# Editing a minibinder against a tRNA-dihydrouridine synthase

The target is a tRNA-dihydrouridine synthase from Bacillota, a member of the enzyme family that reduces uridines in tRNA. The binding site combines loops bearing aromatic and polar side chains with helices rich in lysine and arginine.

Target sequence: MQYEFAPLEGITGYIYRNAHHACFPSMDRYYTPFITPKKGKSFTTREWNDIAAEHNQNIAVVPQILTNQAEGFCKVAGMLKEQGYEEVNLNLGCPSATVTAKKKGAGFLADPDALDAFLEEIFAHSPLKISIKTRIGVENPDEFERLLDIFSQYPIQKLIVHPRVLKEFYKGNVHREAYVRAKERLSAAAADVETVGRTIPVCYNGDLFSVSDTERFLVEYPDADDLMFGRGMLIDPALVMRLRAKSADPAEKSAAKKLRPENKSTVWEDAAKRVSDIRNFYGRLAEDYAAVLSGERDVLFKMKELWSWQGQLFEGSEKYLKKIRKAQKLTEYKSAVAALFADCPIKDA

Starting binder, 93 residues: QFDYWYAWEYLQDLIQDARMKFYSREDDGEDLGNAREKFQEYLRASFDQFNAQLDEYFEGDGSSDDDDDDESLMEFLREQFQYRFEELFKDLF

Structure prediction before any mutation:
């Protein structure tokens, strides 16, 4: 099983990734927030800090590029090669495609011919291996069949499938059948000698918010071997570490199917360690932000945002979350967080 | 919980769209002399759109047993949104 940490704009910068990796060493790969090619500038300061080799030591990181211009893609890929990267990820969830669709039709996913021409150029000229993170269409899941035909033509390092169309945004259920279809179409390509992408690995991304969600997914999709987590990692930063621990103990799997042993001392020790590890992560993250960001207010906004998700991990936390949201100084924030950890039991999910 | 995900993902889409629109103008050979001012106007319009979406979302849930909590949450989301646009603006300029 491979475990991927999704790029989350404004959250998964190098400071967050390094703190997470130090406290919860569990991910096979992290993905950067996207980089956008520019005519006159190579990188913004934030983009450079996210990909600079000195900021990504001893961590497996794949930079992501968001563009519809092949020349820009290849220019940035060349600069990433100079930083020691061997792979770059293409973002095909670009909302600028939606804006373009209003004027000349849909963006890349709605213009498969333009996408095919773009991919032909970047696979011919990129100095790096290319992986792709994609949605399955703009309006209709049936659009994915044409996209898969296009993808099968190229030596894609990995296809990360988020099985929603662009217009679904964040509502409704994911179309998990599109993941199965992608895996069949691209993994079965090994039988077709004429295809350039003989076997393209497929990663699933979407709505894996807990250990329980992931276990249910793997019962339904037992052949899944590569999973990407986004929002679930914001709720529980130890999510993948917990998945690995359960996967590495076949005796625990067998015991869970028959009866759960009632060992209260072991449960208490595990819960106390989970809380301690999470407290240490958020403490380190606040310190790491304070060392780089220009002021206390910036640190406060970064930390308060995380509690929008991670507060769900704790029972009865709402009154403390309200205090966290209203905090105007780090001292107020820290006091509210300390009270939350002291008074609110951690959920088992 | 879904309230945060909905608002946050909508914000991410607005940020992504604004960033791409900014870079597309440079590719189209637009005069960069007033690009800062035009982009500030675009961000303000995006903020108004986000606020309207928040108002609709919270009003659409007519079971307002926690009106004070909803107002507190909306204020927090507006502050986070404004911070994120300020961050984007600093990154681009």
């Amino acid at each position: 099983m491979q475990y991927e940490f999704a790029p989350l704009e404004g959250i998964t910068g190098y400071i967050y990734r390094n703190a997470h990796h130090a406290c919860f060493p569990s991910m096979d790969r992290y993905y950067t927030p996207f980089i956008t090619p520019k005519k006159g500038k190579s990188f913004t300061t934030r983009e450079w800090n996210d990909i600079a080799a000195e900021h990504n030591q001893n961590i497996a990181v794949v930079p992501q590029i968001l563009t519809n211009q092949a020349e820009g893609f290849c220019k940035v890929a060349g600069m990433l090669k100079e930083q020691g990267y061997e792979e770059v990820n293409l973002n095909l969830g670009c909302p600028s495609a939606t804006v373009t669709a209003k004027k000349k039709g849909a963006g890349f996913l709605a213009d498969p011919d333009a996408l095919d021409a773009f991919l032909e150029e970047i696979f011919a000229h990129s100095p790096l291996k290319i992986s792709i993170k994609t949605r399955i269409g703009v309006e209709n899941p049936d659009e994915f069949e044409r996209l898969l035909d296009i993808f099968s033509q190229y030596p894609i390092q990995k296809l990360i499938v988020h099985p929603r169309v662009l217009k679904e945004f964040y509502k409704g259920n994911v179309h998990r059948e599109a993941y199965v279809r992608a895996k069949e179409r691209l993994s079965a390509a090994a039988a077709d000698v004429e295809t350039v992408g003989r076997t393209i690995p497929v990663c699933y991304n979407g709505d894996l918010f807990s250990v329980s969600d992931t276990e249910r997914f793997l019962v339904e999709y037992p052949d899944a071997d590569d999973l990407m987590f986004g929002r679930g990692m914001l709720i529980d930063p130890a999510l993948v570490m917990r998945l690995r621990a359960k996967s590495a103990d076949p005796a625990e799997k067998s015991a869970a199917k028959k009866l759960r042993p009632e060992n209260k001392s072991t449960v208490w020790e595990d819960a106390a360690k989970r809380v301690s590890d999470i407290r240490n992560f958020y403490g380190r993250l606040a310190e790491d932000y304070a060392a780089v960001l220009s002021g206390e207010r910036d640190v406060l906004f970064k930390m308060k945002e995380l509690w929008s998700w991670q507060g769900q991990l704790f029972e009865g936390s709402e009154k403390y979350l309200k205090k966290i949201r209203k905090a105007q100084k780090l001292t107020e924030y820290k006091s509210a967080v300390a009270a939350l950890f002291a008074d609110c039991p951690i959920k088992d999910a | 919980q879904f309230d945060y995900w909905y608002a946050w993902e909508y914000l991410q889409d607005l940020i992504q769209d604004a960033r791409m629109k900014f870079y597309s103008r440079e590719d189209d050979g637009e005069d960069l002399g007033n690009a800062r001012e035009k982009f500030q106007e675009y961000l303000r319009a995006s903020f108004d759109q986000f606020n309207a979406q928040l108002d609709e979302y919270f009003e659409g849930d007519g079971s307002s047993d926690d009106d004070d909590d909803d107002e507190s949450l909306m204020e927090f989301l507006r502050e986070q949104f404004q911070y994120r646009f300020e961050e984007l603006f600093k990154d681009l300029f």

The binder engages this site through two helices. Helix 1 runs past target W309, Y170, F34 and T36, while helix 3 lies along target F301, K304 and R325. All structures and binding outcomes here are computational predictions, not experimental measurements. Each trial edits the best design so far, called the current lead.

## Trial 1: K21N and Q80R

In the computational screen, K21N with Q80R is predicted to leave binding about unchanged. On helix 3, binder R80 keeps the glutamine's hydrogen bond to the backbone of target F301 and adds a salt bridge to target E305. On helix 1, binder N21 only grazes target T98, where the lysine had no steady contact. Binder E79 gains a salt bridge to target K304, but binder E9 loses one to target R231, so gains and losses may cancel. The starting design remains the current lead.

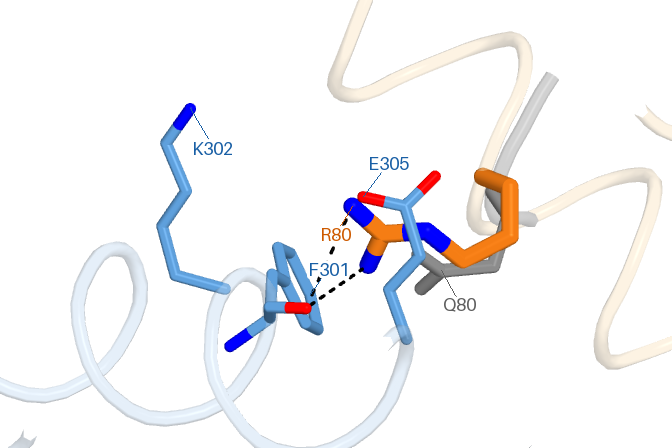
Binder Q80R near target F301, K302 and E305, with the old side chain gray, the new one orange and target residues blue. Only one of the repeated predictions is pictured each time, with dashes for its possible hydrogen bonds; only those that persist from model to model count as bonds in the text.

## Trial 2: Q16I and K90R

Together, Q16I and K90R raise the predicted affinity. Binder Q16, on helix 1, rested against target F34; isoleucine also reaches target E9, C94 and S96. A branched hydrocarbon plausibly suits this aromatic and sulfur-containing patch better than an amide. On helix 3, binder R90 forms a salt bridge to target D298, where lysine had no steady partner, and binder E79 pairs with target K304. Neither edit is tested alone, and both are carried forward.

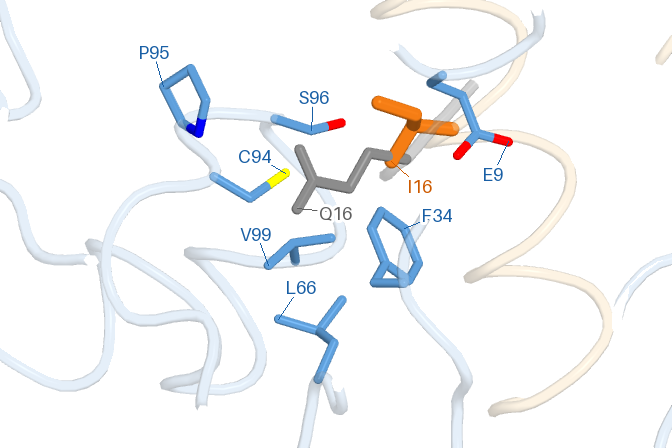
Binder Q16I beside target E9, F34, C94 and S96.

## Trial 3: Y4F and R90Q

The binder bearing Y4F and R90Q is predicted to stick about as well as the current lead. Without its hydroxyl, binder position 4 loses a hydrogen bond to target R325, but the ring stays against target S308 and meets W309. Binder Q90 gives up the salt bridge to target D298. Neither polar link appears essential, although the added ring contact could be compensating. The edits are dropped.

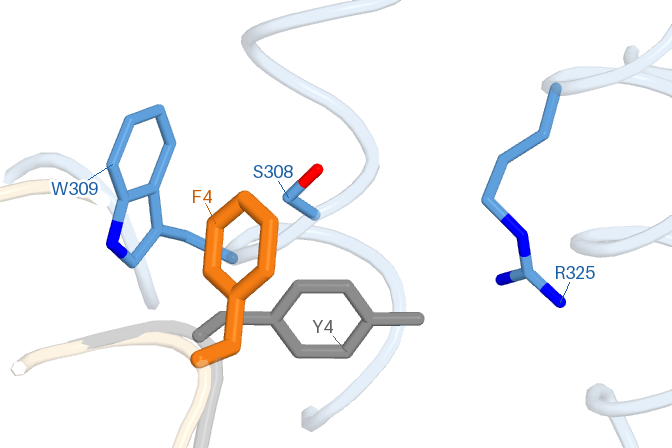
Binder Y4F with target S308, W309 and R325.

## Trial 4: W5H and F76L

Given W5H and F76L, the variant is expected to roughly equal the current lead. Binder W5, on helix 1, spreads across target F209, R231, I235 and W309. The smaller histidine retains only W309 and hydrogen-bonds to target Q312. On helix 3, binder L76 lies against target K304 and R325 as phenylalanine did, suggesting that their long side chains accept either nonpolar partner. Neither edit is kept.

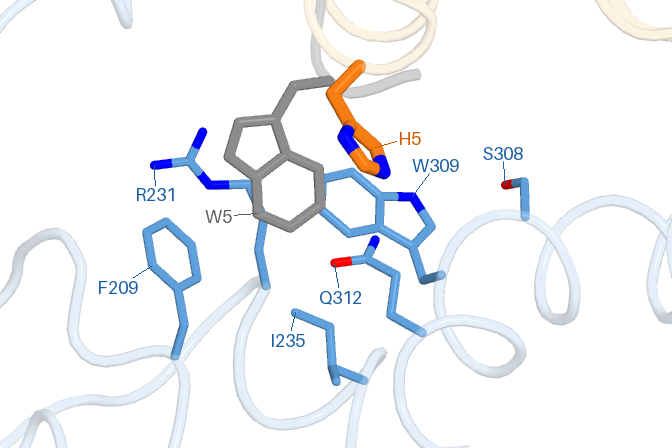
Binder W5H among target F209, R231, I235, W309 and Q312.

## Trial 5: Y83D and D91E

The binder bearing Y83D and D91E performs like the current lead in the predictions. Both positions are on helix 3. Binder Y83 leaned on target D298 and F301; aspartate keeps F301 and forms a salt bridge to target R297. Binder E91 trades a hydrogen bond to the backbone of target R46 for a salt bridge to its side chain. Acids complement these arginines, but apparently only replace what is lost. The current lead stands.

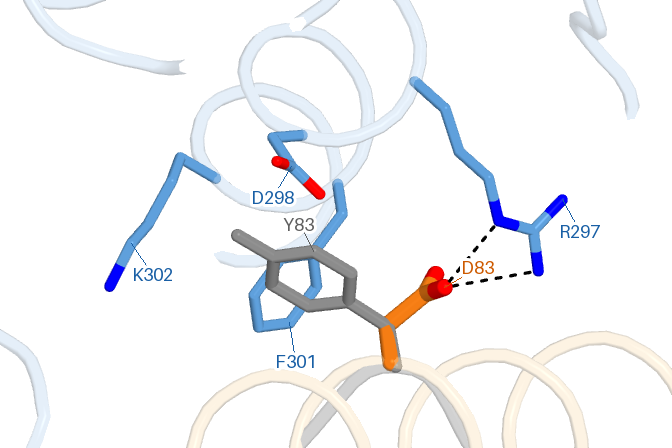
Binder Y83D near target R297, D298 and F301.

## Trial 6: K21R and E79Q

For predicted binding, K21R with E79Q is inconsequential. Binder R21 just brushes target T98, like the lysine before it. On helix 3, neutral binder Q79 loses the glutamate's salt bridge to target K304 and makes only glancing contact with F301. That charge pair therefore seems to contribute little, and the edits are set aside.

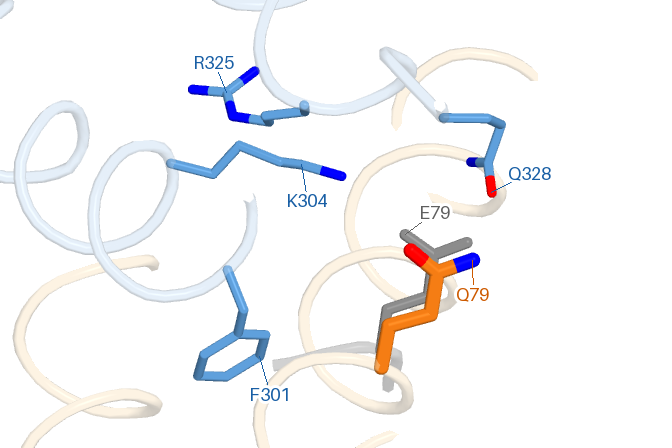
Binder E79Q with target F301, K304 and Q328.

## Trial 7: W5D and L73Q

The screen predicts essentially unchanged binding for W5D with L73Q. Binder D5 replaces the tryptophan's broad nonpolar contact with a salt bridge to target R231 and a hydrogen bond to target W309. Binder Q73, on helix 3, stays against target R325 as leucine did. Both positions evidently accept polar side chains, but neither edit is carried forward.

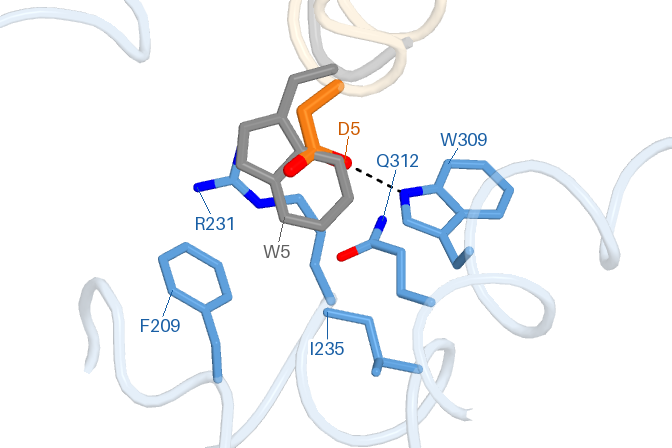
Binder W5D beside target F209, R231, I235 and W309.

## Trial 8: W5A and I16M

Combining W5A and I16M keeps the computed affinity about the same. Binder A5 touches only target W309, while nearby binder W8 gains contact with target L234 and a hydrogen bond to E305. Binder M16 preserves the isoleucine's contacts with target E9, F34 and C94, though not S96. With histidine, aspartate and alanine all tolerated, the large ring at binder position 5 looks dispensable. The current lead is retained.

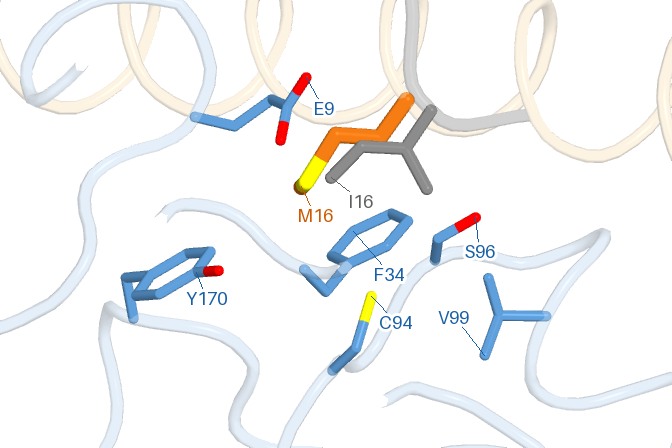
Binder I16M near target E9, F34, C94 and S96.

## Trial 9: Q12N and S24Y

With Q12N and S24Y, the binder is predicted to hold the target as well as the current lead does. On helix 1, the shorter binder N12 loses the glutamine's hydrogen bond to the backbone of target E9. Binder S24 scarcely reached target K102, whereas tyrosine settles against target T36 and K38. The loss and gain may offset each other, and both edits are dropped.

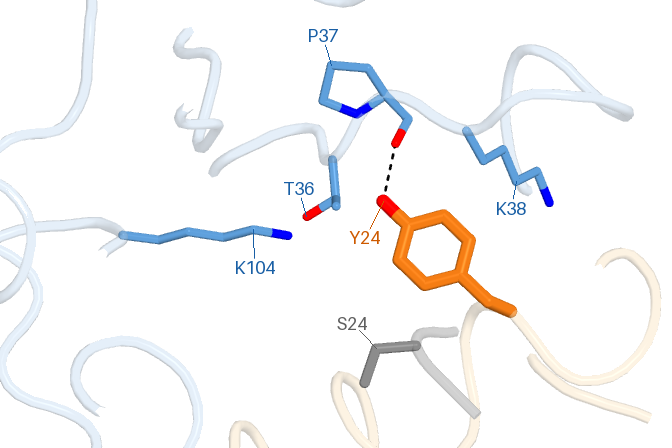
Binder S24Y near target T36, P37 and K38, with the old binder laid onto the new pose.

## Trial 10: M20E and S72F

Given M20E and S72F, the variant is expected to surpass the current lead in binding. Binder M20, on helix 1, touched target F34, T36, L66, T98 and V99. Glutamate stays against T36 and V99, hydrogen-bonds to T36 and forms a salt bridge to target K104. On helix 3, binder S72 only skimmed target K322, R325 and K326; phenylalanine lies against all of them, probably exploiting their hydrocarbon stems.

Either edit, or both, could explain the gain, which comes despite lost contacts elsewhere, including the salt bridge from binder E79 to target K304. Both join the current lead.

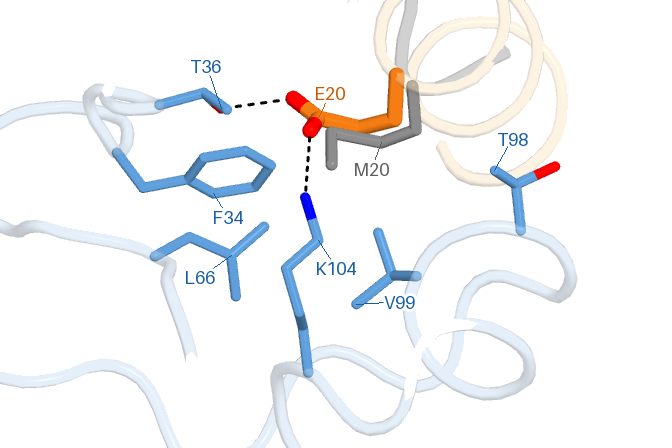
Binder M20E among target F34, T36, V99 and K104.

## Trial 11: Y4T and Y42D

The binder bearing Y4T and Y42D outperforms the current lead in predicted binding. By now binder Y4 has no steady target contact, and threonine makes none either. Binder Y42, on helix 2, grazed target T98, and aspartate has no steady partner. Elsewhere, binder S24 gains a hydrogen bond to target K102 and binder D27 one to the backbone of target K39, while binder D28 loses its salt bridge to K102. The edited residues' own contacts do not explain the result; a shift in how helix 1 sits is one possibility. Both edits are carried forward.

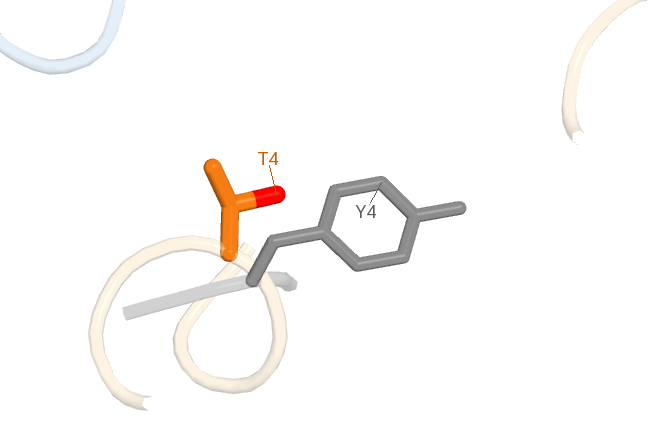
Binder Y4T, with no target residue close enough to be drawn.

## Trial 12: D13F and S24D

For binding to the target, D13F with S24D is predicted to make little difference. On helix 1, binder D13 touches target S96 and F169, and phenylalanine extends this contact to P95 and Y170. Binder D24 turns the serine's hydrogen bond with target K102 into a salt bridge. Both look chemically well matched, but binder Q1 loses contact with target Q312, as does binder D69 with target K322. Neither edit is kept.

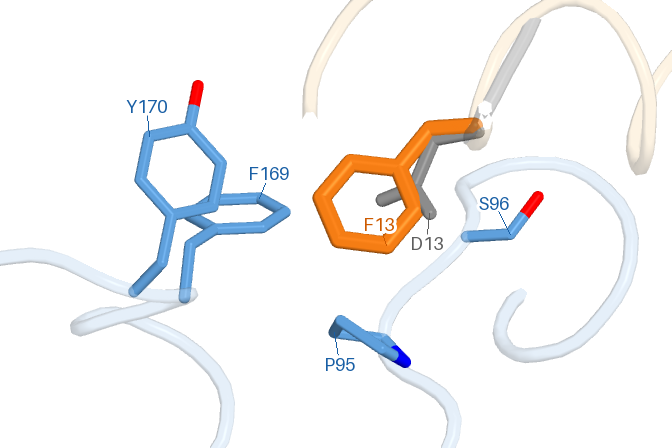
Binder D13F beside target P95, S96, F169 and Y170.

## Trial 13: D13F and D91S

In the screen, D13F with D91S is predicted to leave binding much as it is. Binder F13 again meets target P95, F169 and Y170. Binder S91 forfeits the aspartate's backbone hydrogen bond and salt bridge with target R46. The ring at position 13 has now brought no net gain in either pairing, and the current lead stays.

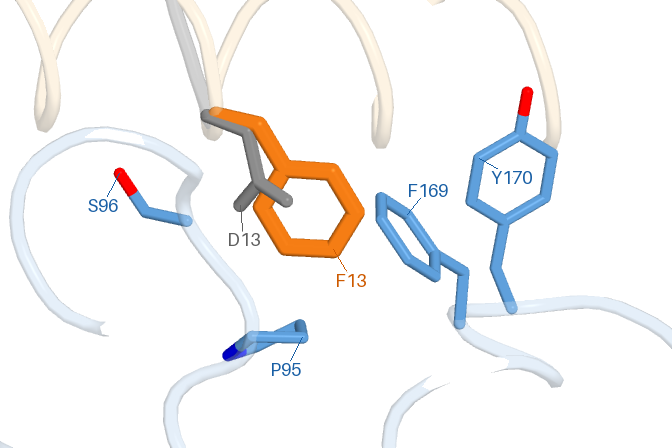
Binder D13F with target P95, S96, F169 and Y170.

## Trial 14: S24D and D91S

Pairing S24D with D91S keeps the modelled affinity roughly level. Binder D24 loses the serine's hydrogen bond to target K102 and this time only brushes that lysine, so the earlier salt bridge seems unreliable. Binder S91 again lets go of target R46. With no compensating contact evident, both links appear dispensable. The edits are dropped.

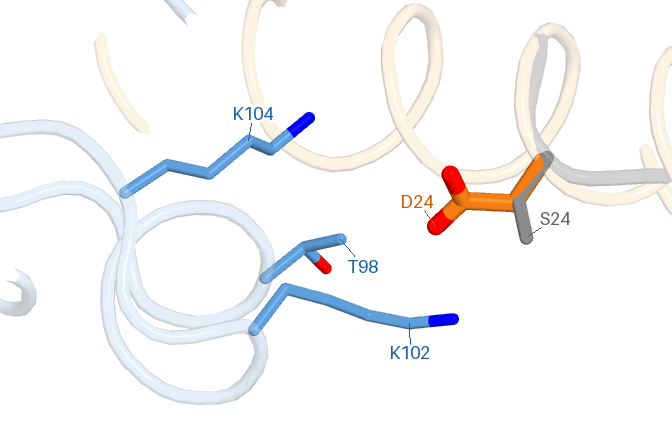
Binder S24D near target T98, K102 and K104.

## The resulting design

The best design is the one from trial 11, carrying Y4T, Q16I, M20E, Y42D, S72F and K90R. It is predicted to bind far better than the starting design, and its interface is modelled with confidence.

Final sequence: QFDTWYAWEYLQDLIIDAREKFYSREDDGEDLGNAREKFQEDLRASFDQFNAQLDEYFEGDGSSDDDDDDEFLMEFLREQFQYRFEELFRDLF

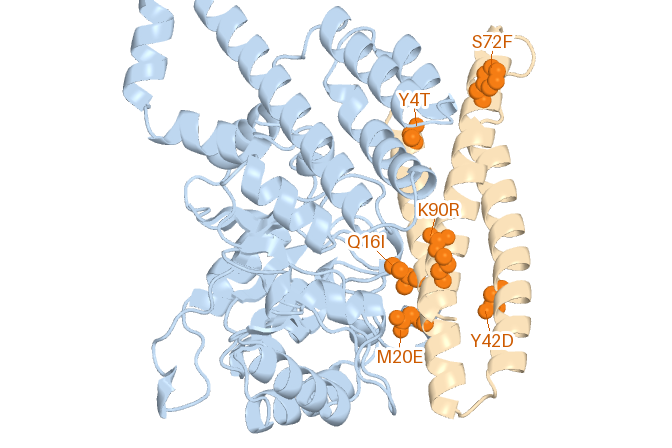
The whole final complex, with the target pale blue, the binder pale orange and side chains that differ from the start as orange spheres.

## What this target wants from a binder

On helix 1, the predictions favor a nonpolar side chain, isoleucine or methionine, at binder position 16 against target F34 and C94, and glutamate at position 20 to engage target T36 and K104. On helix 3, they favor phenylalanine at position 72 beside target K326, and accept phenylalanine or leucine at 76 against target K304 and R325. Threonine at binder position 4 and aspartate at 42 are favored over the tyrosines for unclear reasons. Each preference comes from paired edits.

Binder W8 against target W309 and binder Y23 against target T36 and K38 also form part of the interface, as do salt bridges from binder E9, R84 and E87 to target R231, E305 and K302. None of these binder positions was varied, so their importance is untested.

No trial is predicted to weaken binding, so the caution concerns unproductive edits. Avoid counting on extra aromatic bulk at binder positions 13 or 24, or on any single salt bridge: those from positions 79, 90 and 91 can each be lost without a net predicted cost.